Point mutations in a nanobody designed against ENPP4

The target was human ENPP4 (UniProt Q9Y6X5), with the sequence: LPPKLLLVSFDGFRADYLKNYEFPHLQNFIKEGVLVEHVKNVFITKTFPNHYSIVTGLYEESHGIVANSMYDAVTKKHFSDSNDKDPFWWNEAVPIWVTNQLQENRSSAAAMWPGTDVPIHDTISSYFMNYNSSVSFEERLNNITMWLNNSNPPVTFATLYWEEPDASGHKYGPEDKENMSRVLKKIDDLIGDLVQRLKMLGLWENLNVIITSDHGMTQCSQDRLINLDSCIDHSYYTLIDLSPVAAILPKINRTEVYNKLKNCSPHMNVYLKEDIPNRFYYQHNDRIQPIILVADEGWTIVLNESSQKLGDHGYDNSLPSMHPFLAAHGPAFHKGYKHSTINIVDIYPMMCHILGLKPHPNNGTFGHTKCLLVDQWCI

The starting nanobody, numbered sequentially and not by an antibody scheme, was: EVQLVESGGGLVQPGGSLRLSCAASGFTFDDYAMSWVRQAPGKGLEWVADIWQSGSMLYYVDSVKGRFTISRDNAKKSLYLQMNSLRAEDTAVYYCARESYQMQTGYSYDHRGQGTLVTVSS

Backbone model:
């Protein structure tokens, strides 16, 4: 029988929430499985880029989803909330569900994971839900478990996405212990429901389950704003993305725009594309704009005097506040093992190993995750 | 089309009470978390309270905790804000707002009403 894998993301689940809040259900999951305490995600630390990095093992410059808002200078296309389903954006890589379902006698299922409702390389997930944030976790779980239990050919790879705690982290801020405690308790209850449903359907003992996230969250404040309008006239550039990493397409000479921005705030770094730090692996794609602005942690780039968000992400991926965690349980994984750190791109080759798939060329290192797996010699 | 109509504002003395109402139409009310936001004269919008779809999860900004109570009646498609122990700094236009979430931008208020003025003054 082919091995099966369910990959679950709770968006914006900051790694240190695990130590700062109570998670009886998630802790039981970890106790009988494995934990990676910090996952170093890709820059920029945004939702679409990091979810695609998980399933491709590639840095953003290589998979082409370089931000949540993008412009492709060659084709003149814009990626936005209303235009994220064009396969053009996604076709620079092959995600694991495509590779999986092209194998003989295998299919893939998806409940809202970014990109799974798009036909990538003319292949869409065998079973999927069109993204709709109004659909409850219970309904997403019902569909995923139905597909895992009743499909022919069998579903061997499934994904499930949930918007919390990202939504609440933006609204309340990660440092609001009262509000975040209640949000995180609800998420733990959902994890309990997931595990219980898998047990009741007879799936639990033979299904590998990964619970992870794309990024963390940092506290923002009305006292930490960078007003771009006070530094440069709108007429000099096209704004592709704003905060905390602004993507600037100059309308006049690039050097002139750079010079207007470079001293705008001591709390913001201004990079010409060729000067972006190599450690970001964020340079070699036409969708990365000629100038980017990177705010310091907790600072918000704005065009006017205010922002409604009390928490945000997208900052430097070296920041612990930007890091999610990974927990896993199932026949492929050890019981009760903790690991300190992996790179988010390492998840892809591990998943390919578990599923018996040949990975596409990628940036992950299988050796970083092999101590999580029972079939590997951990040195 | 989405409509949110606030009512119940007025002039009240410090320590007094008001109850704001918001009538919703043009959408499936039960599918959305709802918020009260306010705008004091010359200031930006401030989130005051929100309530999740079923009404079981209630959240407040620190300045109003213990004084304000948000509630909803999904059968009547209505949102409420009970405001007690009012202070001069509560003076604002109060808006009923519908929350939405997009993966790319996070949560936002995609619709709000015209607002109802609350003035707290001796």
């Amino acid at each position: 029988l082919p091995p099966k894998l369910l990959l679950v993301s709770f968006d914006g689940f900051r790694a240190d929430y695990l130590k700062n809040y109570e998670f009886p259900h998630l802790q039981n999951f970890i106790k009988e499985g494995v934990l990676v305490e910090h996952v170093k995600n890709v820059f920029i630390t945004k939702t679409f880029p990091n979810h695609y990095s998980i399933v491709t093992g590639l840095y953003e410059e290589s998979h082409g989803i370089v931000a949540n808002s993008m412009y492709d200078a060659v084709t003149k296309k814009h990626f936005s909330d209303s235009n994220d389903k064009d396969p053009f954006w996604w076709n620079e890589a092959v995600p694991i569900w495509v590779t999986n379902q092209l194998q003989e006698n295998r299919s893939s299922a998806a409940a809202m994971w970014p990109g799974t409702d798009v036909p990538i390389h003319d292949t869409i997930s065998s079973y999927f839900m069109n993204y709709n944030s109004s659909v409850s976790f219970e309904e997403r779980l019902n569909n995923i478990t139905m597909w895992l239990n009743n499909s022919n050919p069998p579903v061997t790879f499934a994904t499930l996405y949930w918007e919390e705690p990202d939504a609440s982290g933006h609204k309340y801020g990660p440092e609001d212990k009262e509000n975040m405690s209640r949000v995180l308790k609800k998420i733990d209850d959902l994890i309990g429901d997931l595990v219980q449903r898998l047990k009741m359907l007879g799936l639990w003992e033979n299904l590998n389950v990964i619970i992870t996230s794309d990024h963390g969250m940092t506290q923002c404040s009305q006292d930490r704003l960078i007003n771009l309008d006070s530094c440069i006239d709108h007429s000099y550039y096209t704004l592709i993305d704003l905060s905390p990493v602004a993507a600037i397409l100059p309308k006049i000479n690039r050097t002139e725009v750079y010079n207007k921005l470079k001293n705008c705030s001591p709390h913001m770094n201004v990079y010409l594309k060729e000067d972006i730090p190599n450690r970001f692996y964020y340079q070699h794609n036409d969708r990365i704009q000629p100038i980017i602005l990177v705010a310091d942690e907790g600072w918000t780039i704005v065009l006017n005097e205010s922002s409604q968000k009390l928490g945000d992400h997208g900052y430097d991926n070296s920041l612990p506040s930007m890091h999610p965690f990974l927990a896993a349980h199932g026949p492929a994984f050890h019981k009760g093992y903790k690991h300190s750190t992996i790179n988010i791109v390492d998840i892809y080759p591990m998943m390919c190993h578990i599923l018996g798939l040949k990975p596409h060329p990628n940036n992950g290192t299988f050796g970083h995750t092999k101590c999580l797996l029972v079939d590997q010699w951990c040195i | 089309e989405v409509q949110l109509v606030e009512s119940g504002g007025g002039l009240v003395q410090p320590g007094g009470s008001l109850r704001l109402s918001c009538a919703a139409s043009g959408f499936t009310f039960d599918d959305y978390a709802m918020s009260w936001v306010r705008q004091a004269p010359g200031k930006g919008l401030e989130w005051v309270a929100d309530i999740w779809q079923s009404g079981s999860m209630l959240y407040y900004v620190d300045s109003v905790k213990g004084r304000f109570t948000i509630s909803r009646d999904n059968a009547k498609k209505s949102l409420y804000l009970q405001m007690n122990s009012l202070r001069a700094e509560d003076t604002a236009v109060y808006y009923c707002a519908r929350e939405s979430y997009q993966m790319q931008t996070g949560y936002s208020y995609d619709h709000r009403g015209q607002g109802t003025l609350v003035t707290v003054s001796s």

All structures and binding outcomes below were computed by a structure prediction model, and none was measured in an experiment.

The first step, Met103→Trp in the nanobody's CDR3, increased predicted affinity. The methionine had lain against Phe48, Pro114, Tyr131 and Tyr161 of the target. Tryptophan kept these neighbours, also reached Met112 and Trp113, and made a hydrogen bond from its backbone to Tyr131. The broad indole ring probably filled this largely aromatic pocket more completely than a thin, flexible chain could. This variant became the incumbent, the best design so far and the basis for the next mutation.

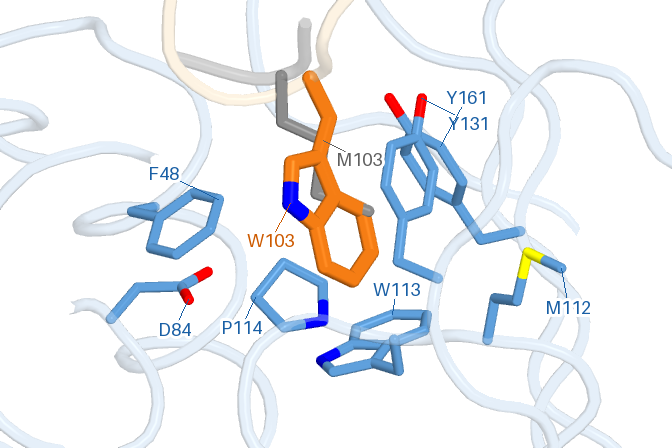
Met103→Trp, with the old side chain in gray, the new one in orange and target residues, including Phe48, Met112, Trp113 and Tyr131, in blue. Only one of the repeated predictions is pictured each time, with dashes for its possible hydrogen bonds; the text counts only contacts that most of the models share.

Glu99→Leu, also in CDR3, caused a large decrease in predicted affinity. The glutamate had formed a salt bridge with Lys171 on a target helix, and with leucine the model could no longer place the nanobody reliably. Leucine cannot balance the lysine's charge, so loss of the ion pair was the likely cause. The incumbent kept Glu99.

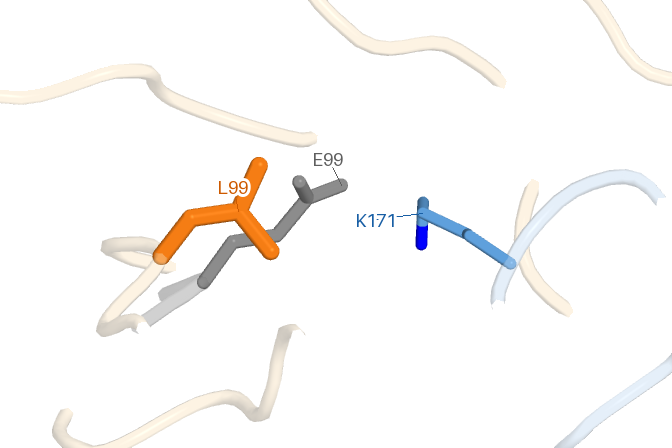
Glu99→Leu, shown with target Lys171.

With Gln104→Val in CDR3, predicted affinity fell sharply, and the mutation was discarded. The glutamine had rested against target Phe48, Asn68, Phe79, Ser80 and Asp81. It had also hydrogen-bonded to the main chain of Asn68, Ser80 and Asp81, while its own backbone bonded to Asn68. The valine variant gave no dependable binding geometry. Being short and branched next to the backbone, valine may have been unable to reach across this surface, or may have distorted the loop.

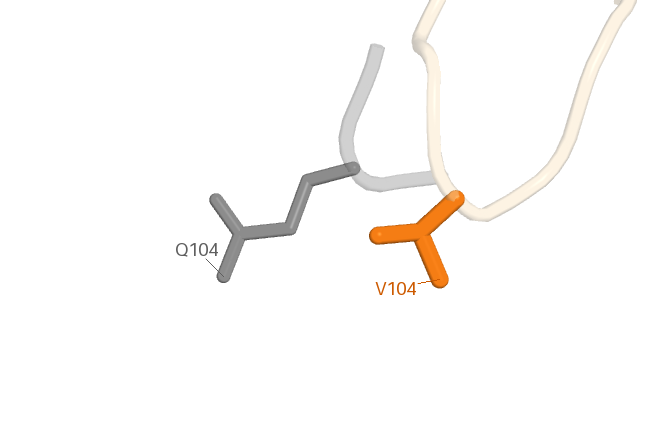
Gln104→Val, with the earlier nanobody laid onto the new pose and no target residue near enough to be drawn.

The next step, Tyr101→Ser, greatly decreased predicted affinity. This CDR3 tyrosine had contacted target Glu163 and Ala167 and hydrogen-bonded to Asp166, while its backbone bonded to Ser133. With serine, the position of the nanobody became uncertain. Serine retains a hydroxyl group, which suggests that the ring mattered, both as a packing surface and as a spacer carrying the hydroxyl out to the target. Tyr101 was retained.

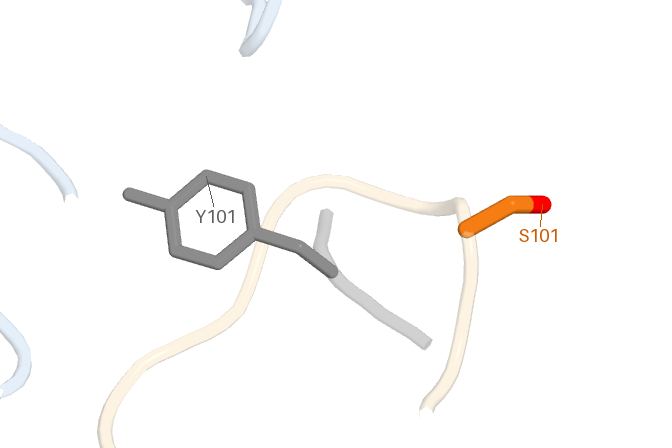
Tyr101→Ser, with the previous nanobody superposed on the new pose, where no target residue lies close enough to appear.

Predicted affinity increased with Gln102→Asn, which shortened a CDR3 side chain while preserving its amide. The glutamine had leaned on target Asp81, whereas asparagine only grazed Asp81 and Tyr131. These contacts did not explain the gain, although the shorter residue may have suited the shape of the loop. Asn102 joined Trp103 in the incumbent.

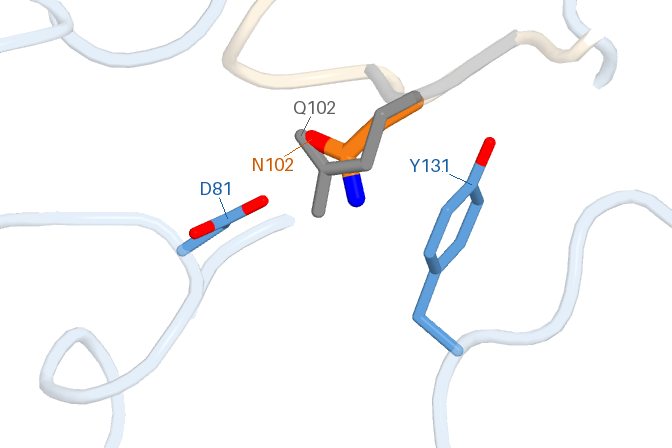
Gln102→Asn beside target Asp81 and Tyr131.

In CDR2, Trp52→Ile left predicted affinity essentially unchanged. The tryptophan had touched target Glu164 and Val183, while isoleucine made no persistent contact. Elsewhere, framework Leu45 gained a contact with target Gln308, and nanobody Asp50 stopped packing against target Lys171. Either the ring contributed little in this design or the other shifts offset its loss. The incumbent stayed as it was.

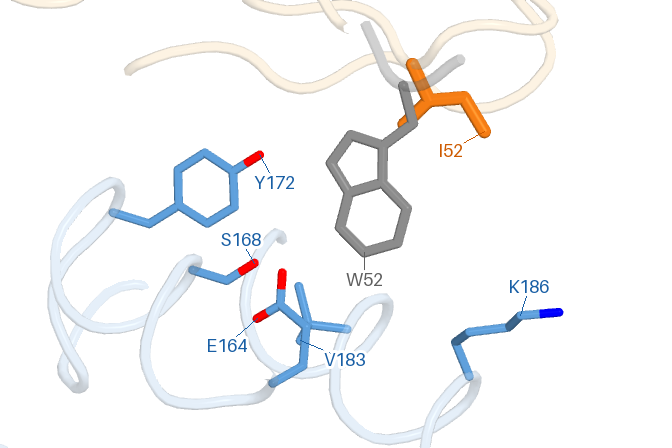
Trp52→Ile, with target residues including Glu164, Tyr172 and Val183.

Gln104→Glu produced a large decrease in predicted affinity and was not kept. In the incumbent, the glutamine hydrogen-bonded to the main chain of target Asn68 and Asp81, but with glutamate no credible complex emerged. The two residues have almost the same shape, so charge was the more plausible cause. A carboxylate cannot donate hydrogen bonds, is costly to remove from water, and would have sat close to the target's acidic Asp81.

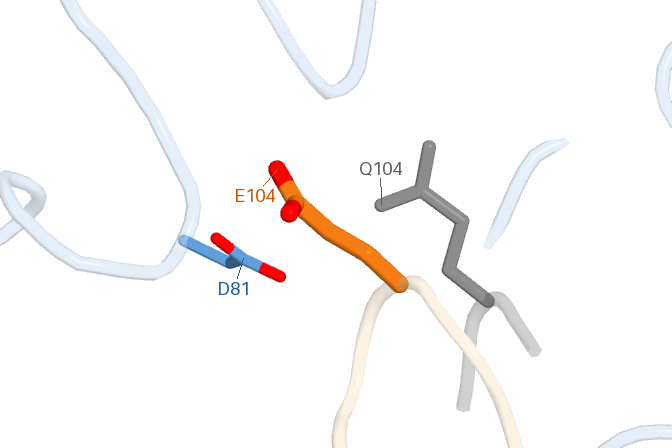
Gln104→Glu and target Asp81, with the earlier nanobody overlaid on the new pose.

Met57→Asp in CDR2 brought a large increase in predicted affinity. The methionine had lain against target Arg182, whereas aspartate engaged Lys186, a turn further along the same helix, in a salt bridge. Nanobody Trp52 also came into contact with Lys186, and Leu45 with target Gln308. Meanwhile, nanobody Asp50 lost its packing against Lys171, and Gln104 its hydrogen bond to the backbone of Asp81. An acid facing this basic stretch of helix probably accounted for the gain, and Asp57 was carried forward.

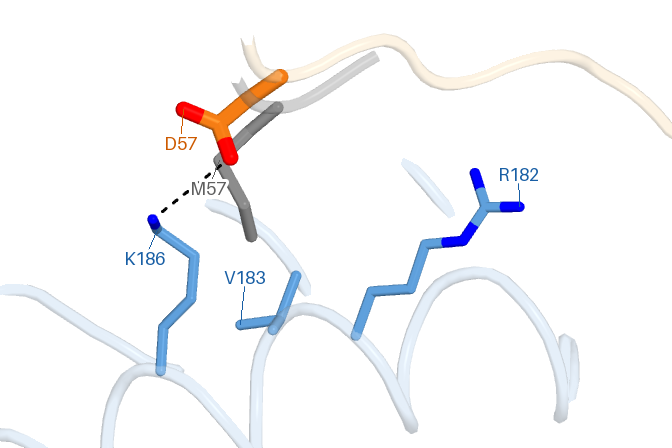
Met57→Asp, shown with target Arg182, Val183 and Lys186.

Predicted affinity held about level after Gln104→Leu. Leucine gave up the side-chain hydrogen bond to target Asn68 but kept the one made by its backbone. It remained against Phe48, Asn68 and Phe79 and also touched Asp81 and Asp84. Nanobody Glu99 gained packing against Lys171, and framework contacts shifted from target Gln308 to Ser306 and Ser307. Taken with valine and glutamate, this suggested that position 104 needed an uncharged side chain of sufficient reach more than it needed an amide. The incumbent retained glutamine.

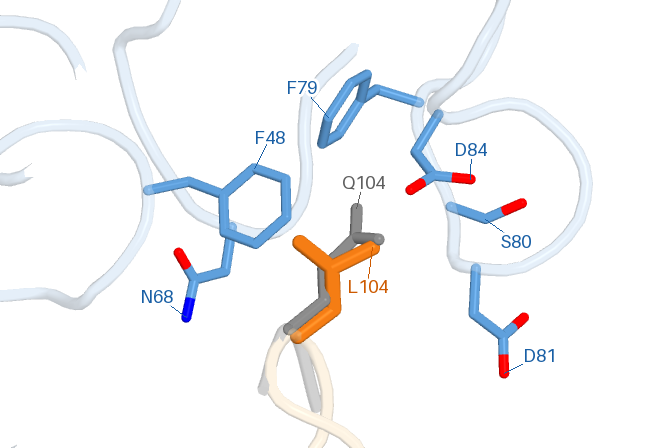
Gln104→Leu among target Phe48, Asn68, Phe79, Ser80, Asp81 and Asp84.

Tyr107→Phe in CDR3 made no appreciable difference to predicted affinity. Like tyrosine, phenylalanine lay against target Lys171, and it also touched His170, while the backbone of nanobody Leu45 gained a hydrogen bond to target Ser306. The hydroxyl group therefore appeared dispensable, but removing it offered no advantage and the mutation was not adopted.

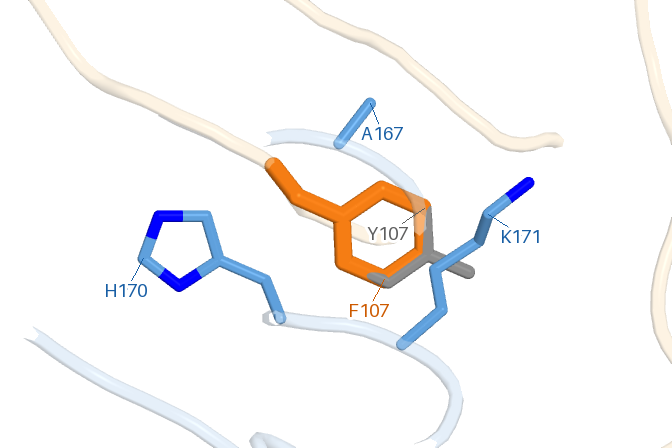
Tyr107→Phe near target Ala167, His170 and Lys171.

At the same position, Tyr107→Arg decreased predicted affinity by a wide margin. Arginine formed a salt bridge with target Glu164, hydrogen-bonded to Ser168 and contacted Ala167, but it also put a positive charge beside Lys171, where the neutral ring had been. Nanobody Ser35, Trp47 and Asp50 gained contacts with that lysine, while the salt bridge from Asp57 to target Lys186, the hydrogen bond from Trp52 to Tyr172 and the contact of Leu45 with Gln308 disappeared. Repulsion and these wider losses seem to have outweighed the new bonds. The mutation was rejected.

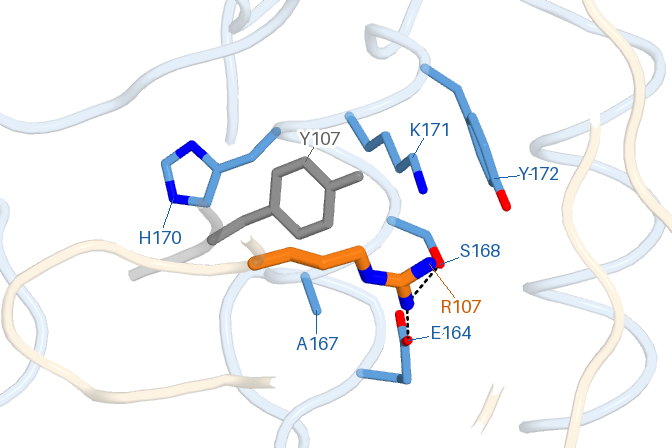
Tyr107→Arg, with target residues including Glu164, Ser168 and Lys171.

A slight increase in predicted affinity followed Tyr107→Trp. Tryptophan preserved the contact with target Lys171 and extended to His170 and the loop residues Gln308 and Lys309, so the larger ring presumably helped by covering more surface without adding charge. Changes in the framework may have limited the benefit, since Lys65 lost a salt bridge with target Asp176 and Asp62 approached the similarly charged Glu178. Trp107 entered the incumbent.

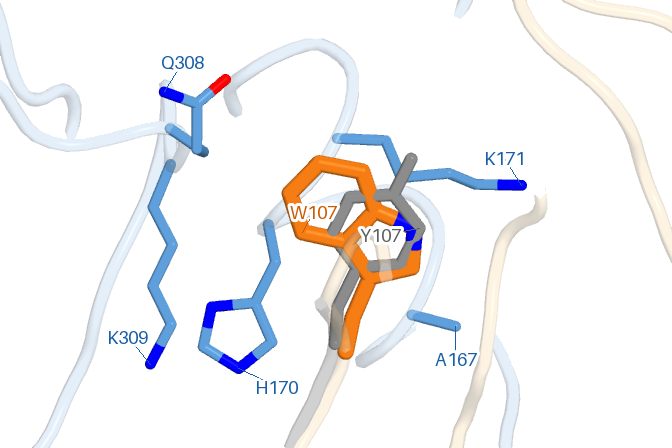
Tyr107→Trp, shown with target Ala167, His170, Lys171, Gln308 and Lys309.

Trp52→Asn lowered predicted affinity slightly. By this stage the tryptophan was hydrogen-bonded to target Tyr172 and rested on Val183 and Lys186, and asparagine held no lasting contact in their place. Nanobody Trp103 also lost its backbone bond to target Tyr131, although Glu99 gained packing against Lys171. The small penalty, like the neutral result with isoleucine, pointed to a supporting role for Trp52, which was kept.

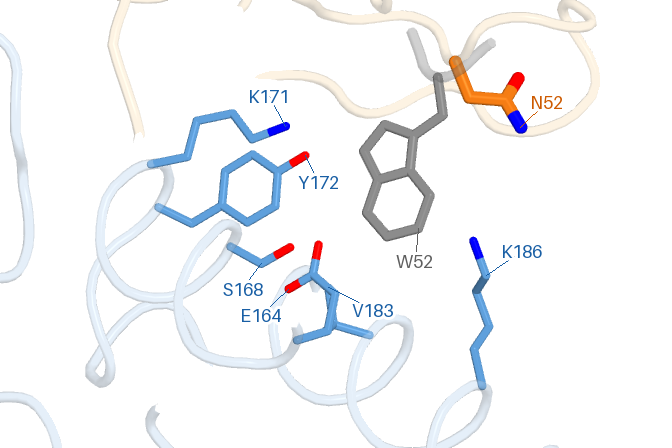
Trp52→Asn, with target residues including Tyr172, Val183 and Lys186.

Trp52→Lys gave a small decrease in predicted affinity. Lysine lost the ring's contacts and brought its charge near target Lys171. Nanobody Asp57, Thr105 and Tyr109 ceased to pack against target Lys186, Asp81 and Gln308, respectively, while Gln104 regained a hydrogen bond to the backbone of Asp81. Because neutral asparagine fared similarly, loss of the ring may have mattered more than repulsion. The incumbent was unchanged.

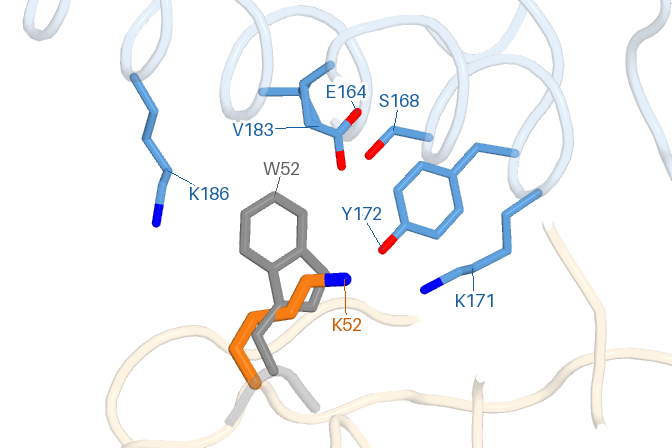
Trp52→Lys, with target residues including Lys171, Tyr172 and Lys186.

Predicted affinity dropped steeply with Tyr59→Ile in CDR2, and the tyrosine was retained. Isoleucine still contacted target Tyr172, Asn179 and Arg182 but no longer reached Val183. Nearby, nanobody Trp52 lost its hydrogen bond to Tyr172 and its contact with Val183, and the packing of Asp50 moved from Tyr172 to Lys171. Framework Lys65 also came close to the positive charge of target Arg182. The tyrosine ring thus appeared to help seat the surrounding CDR2 residues against the target's helices.

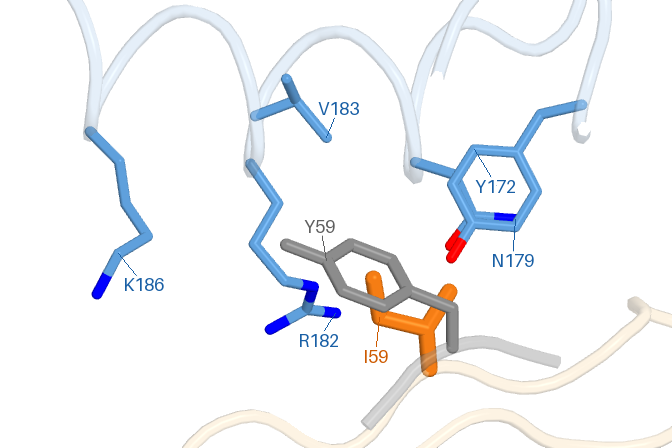
Tyr59→Ile among target Tyr172, Asn179, Arg182, Val183 and Lys186.

The best design overall combined Met57→Asp, Gln102→Asn, Met103→Trp and Tyr107→Trp. Its interface was modelled with confidence, and its predicted affinity was far higher than that of the starting nanobody. Its sequence was: EVQLVESGGGLVQPGGSLRLSCAASGFTFDDYAMSWVRQAPGKGLEWVADIWQSGSDLYYVDSVKGRFTISRDNAKKSLYLQMNSLRAEDTAVYYCARESYNWQTGWSYDHRGQGTLVTVSS

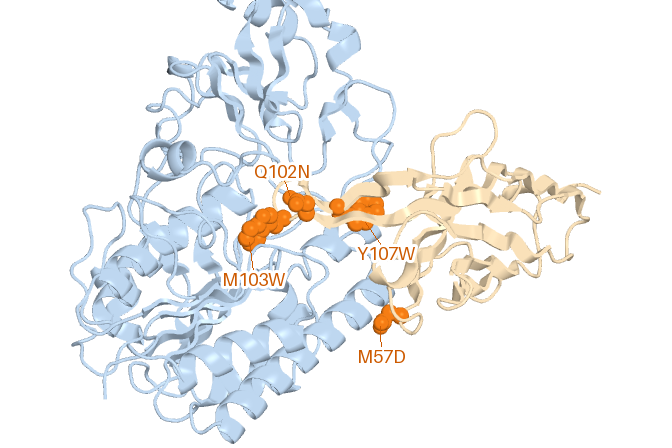
The whole final complex, with the target in pale blue, the nanobody in pale orange and the side chains that differ from the start as orange spheres.

Against this face of ENPP4, the predictions favored acidic nanobody residues opposite the target's helical lysines, with Glu99 at Lys171 and Asp57 at Lys186. Asp50 also paired with Lys171 but was never varied. They further favored large aromatic side chains: Trp103 in the pocket around target Phe48 and Tyr131, Tyr101 reaching Asp166, and Tyr59 spanning Tyr172 and Val183. Position 107 accepted each aromatic ring tried, with a slight preference for tryptophan, and Trp52 offered only a modest advantage. Position 104 suited an uncharged residue with the reach of glutamine or leucine, while asparagine was preferred to glutamine at 102 for reasons that remained unclear. The changes to avoid, by these predictions, were removing the acid at 99, trading the rings at 59 or 101 for smaller side chains, placing valine or a negative charge at 104, and bringing a positive charge close to target Lys171, above all from position 107.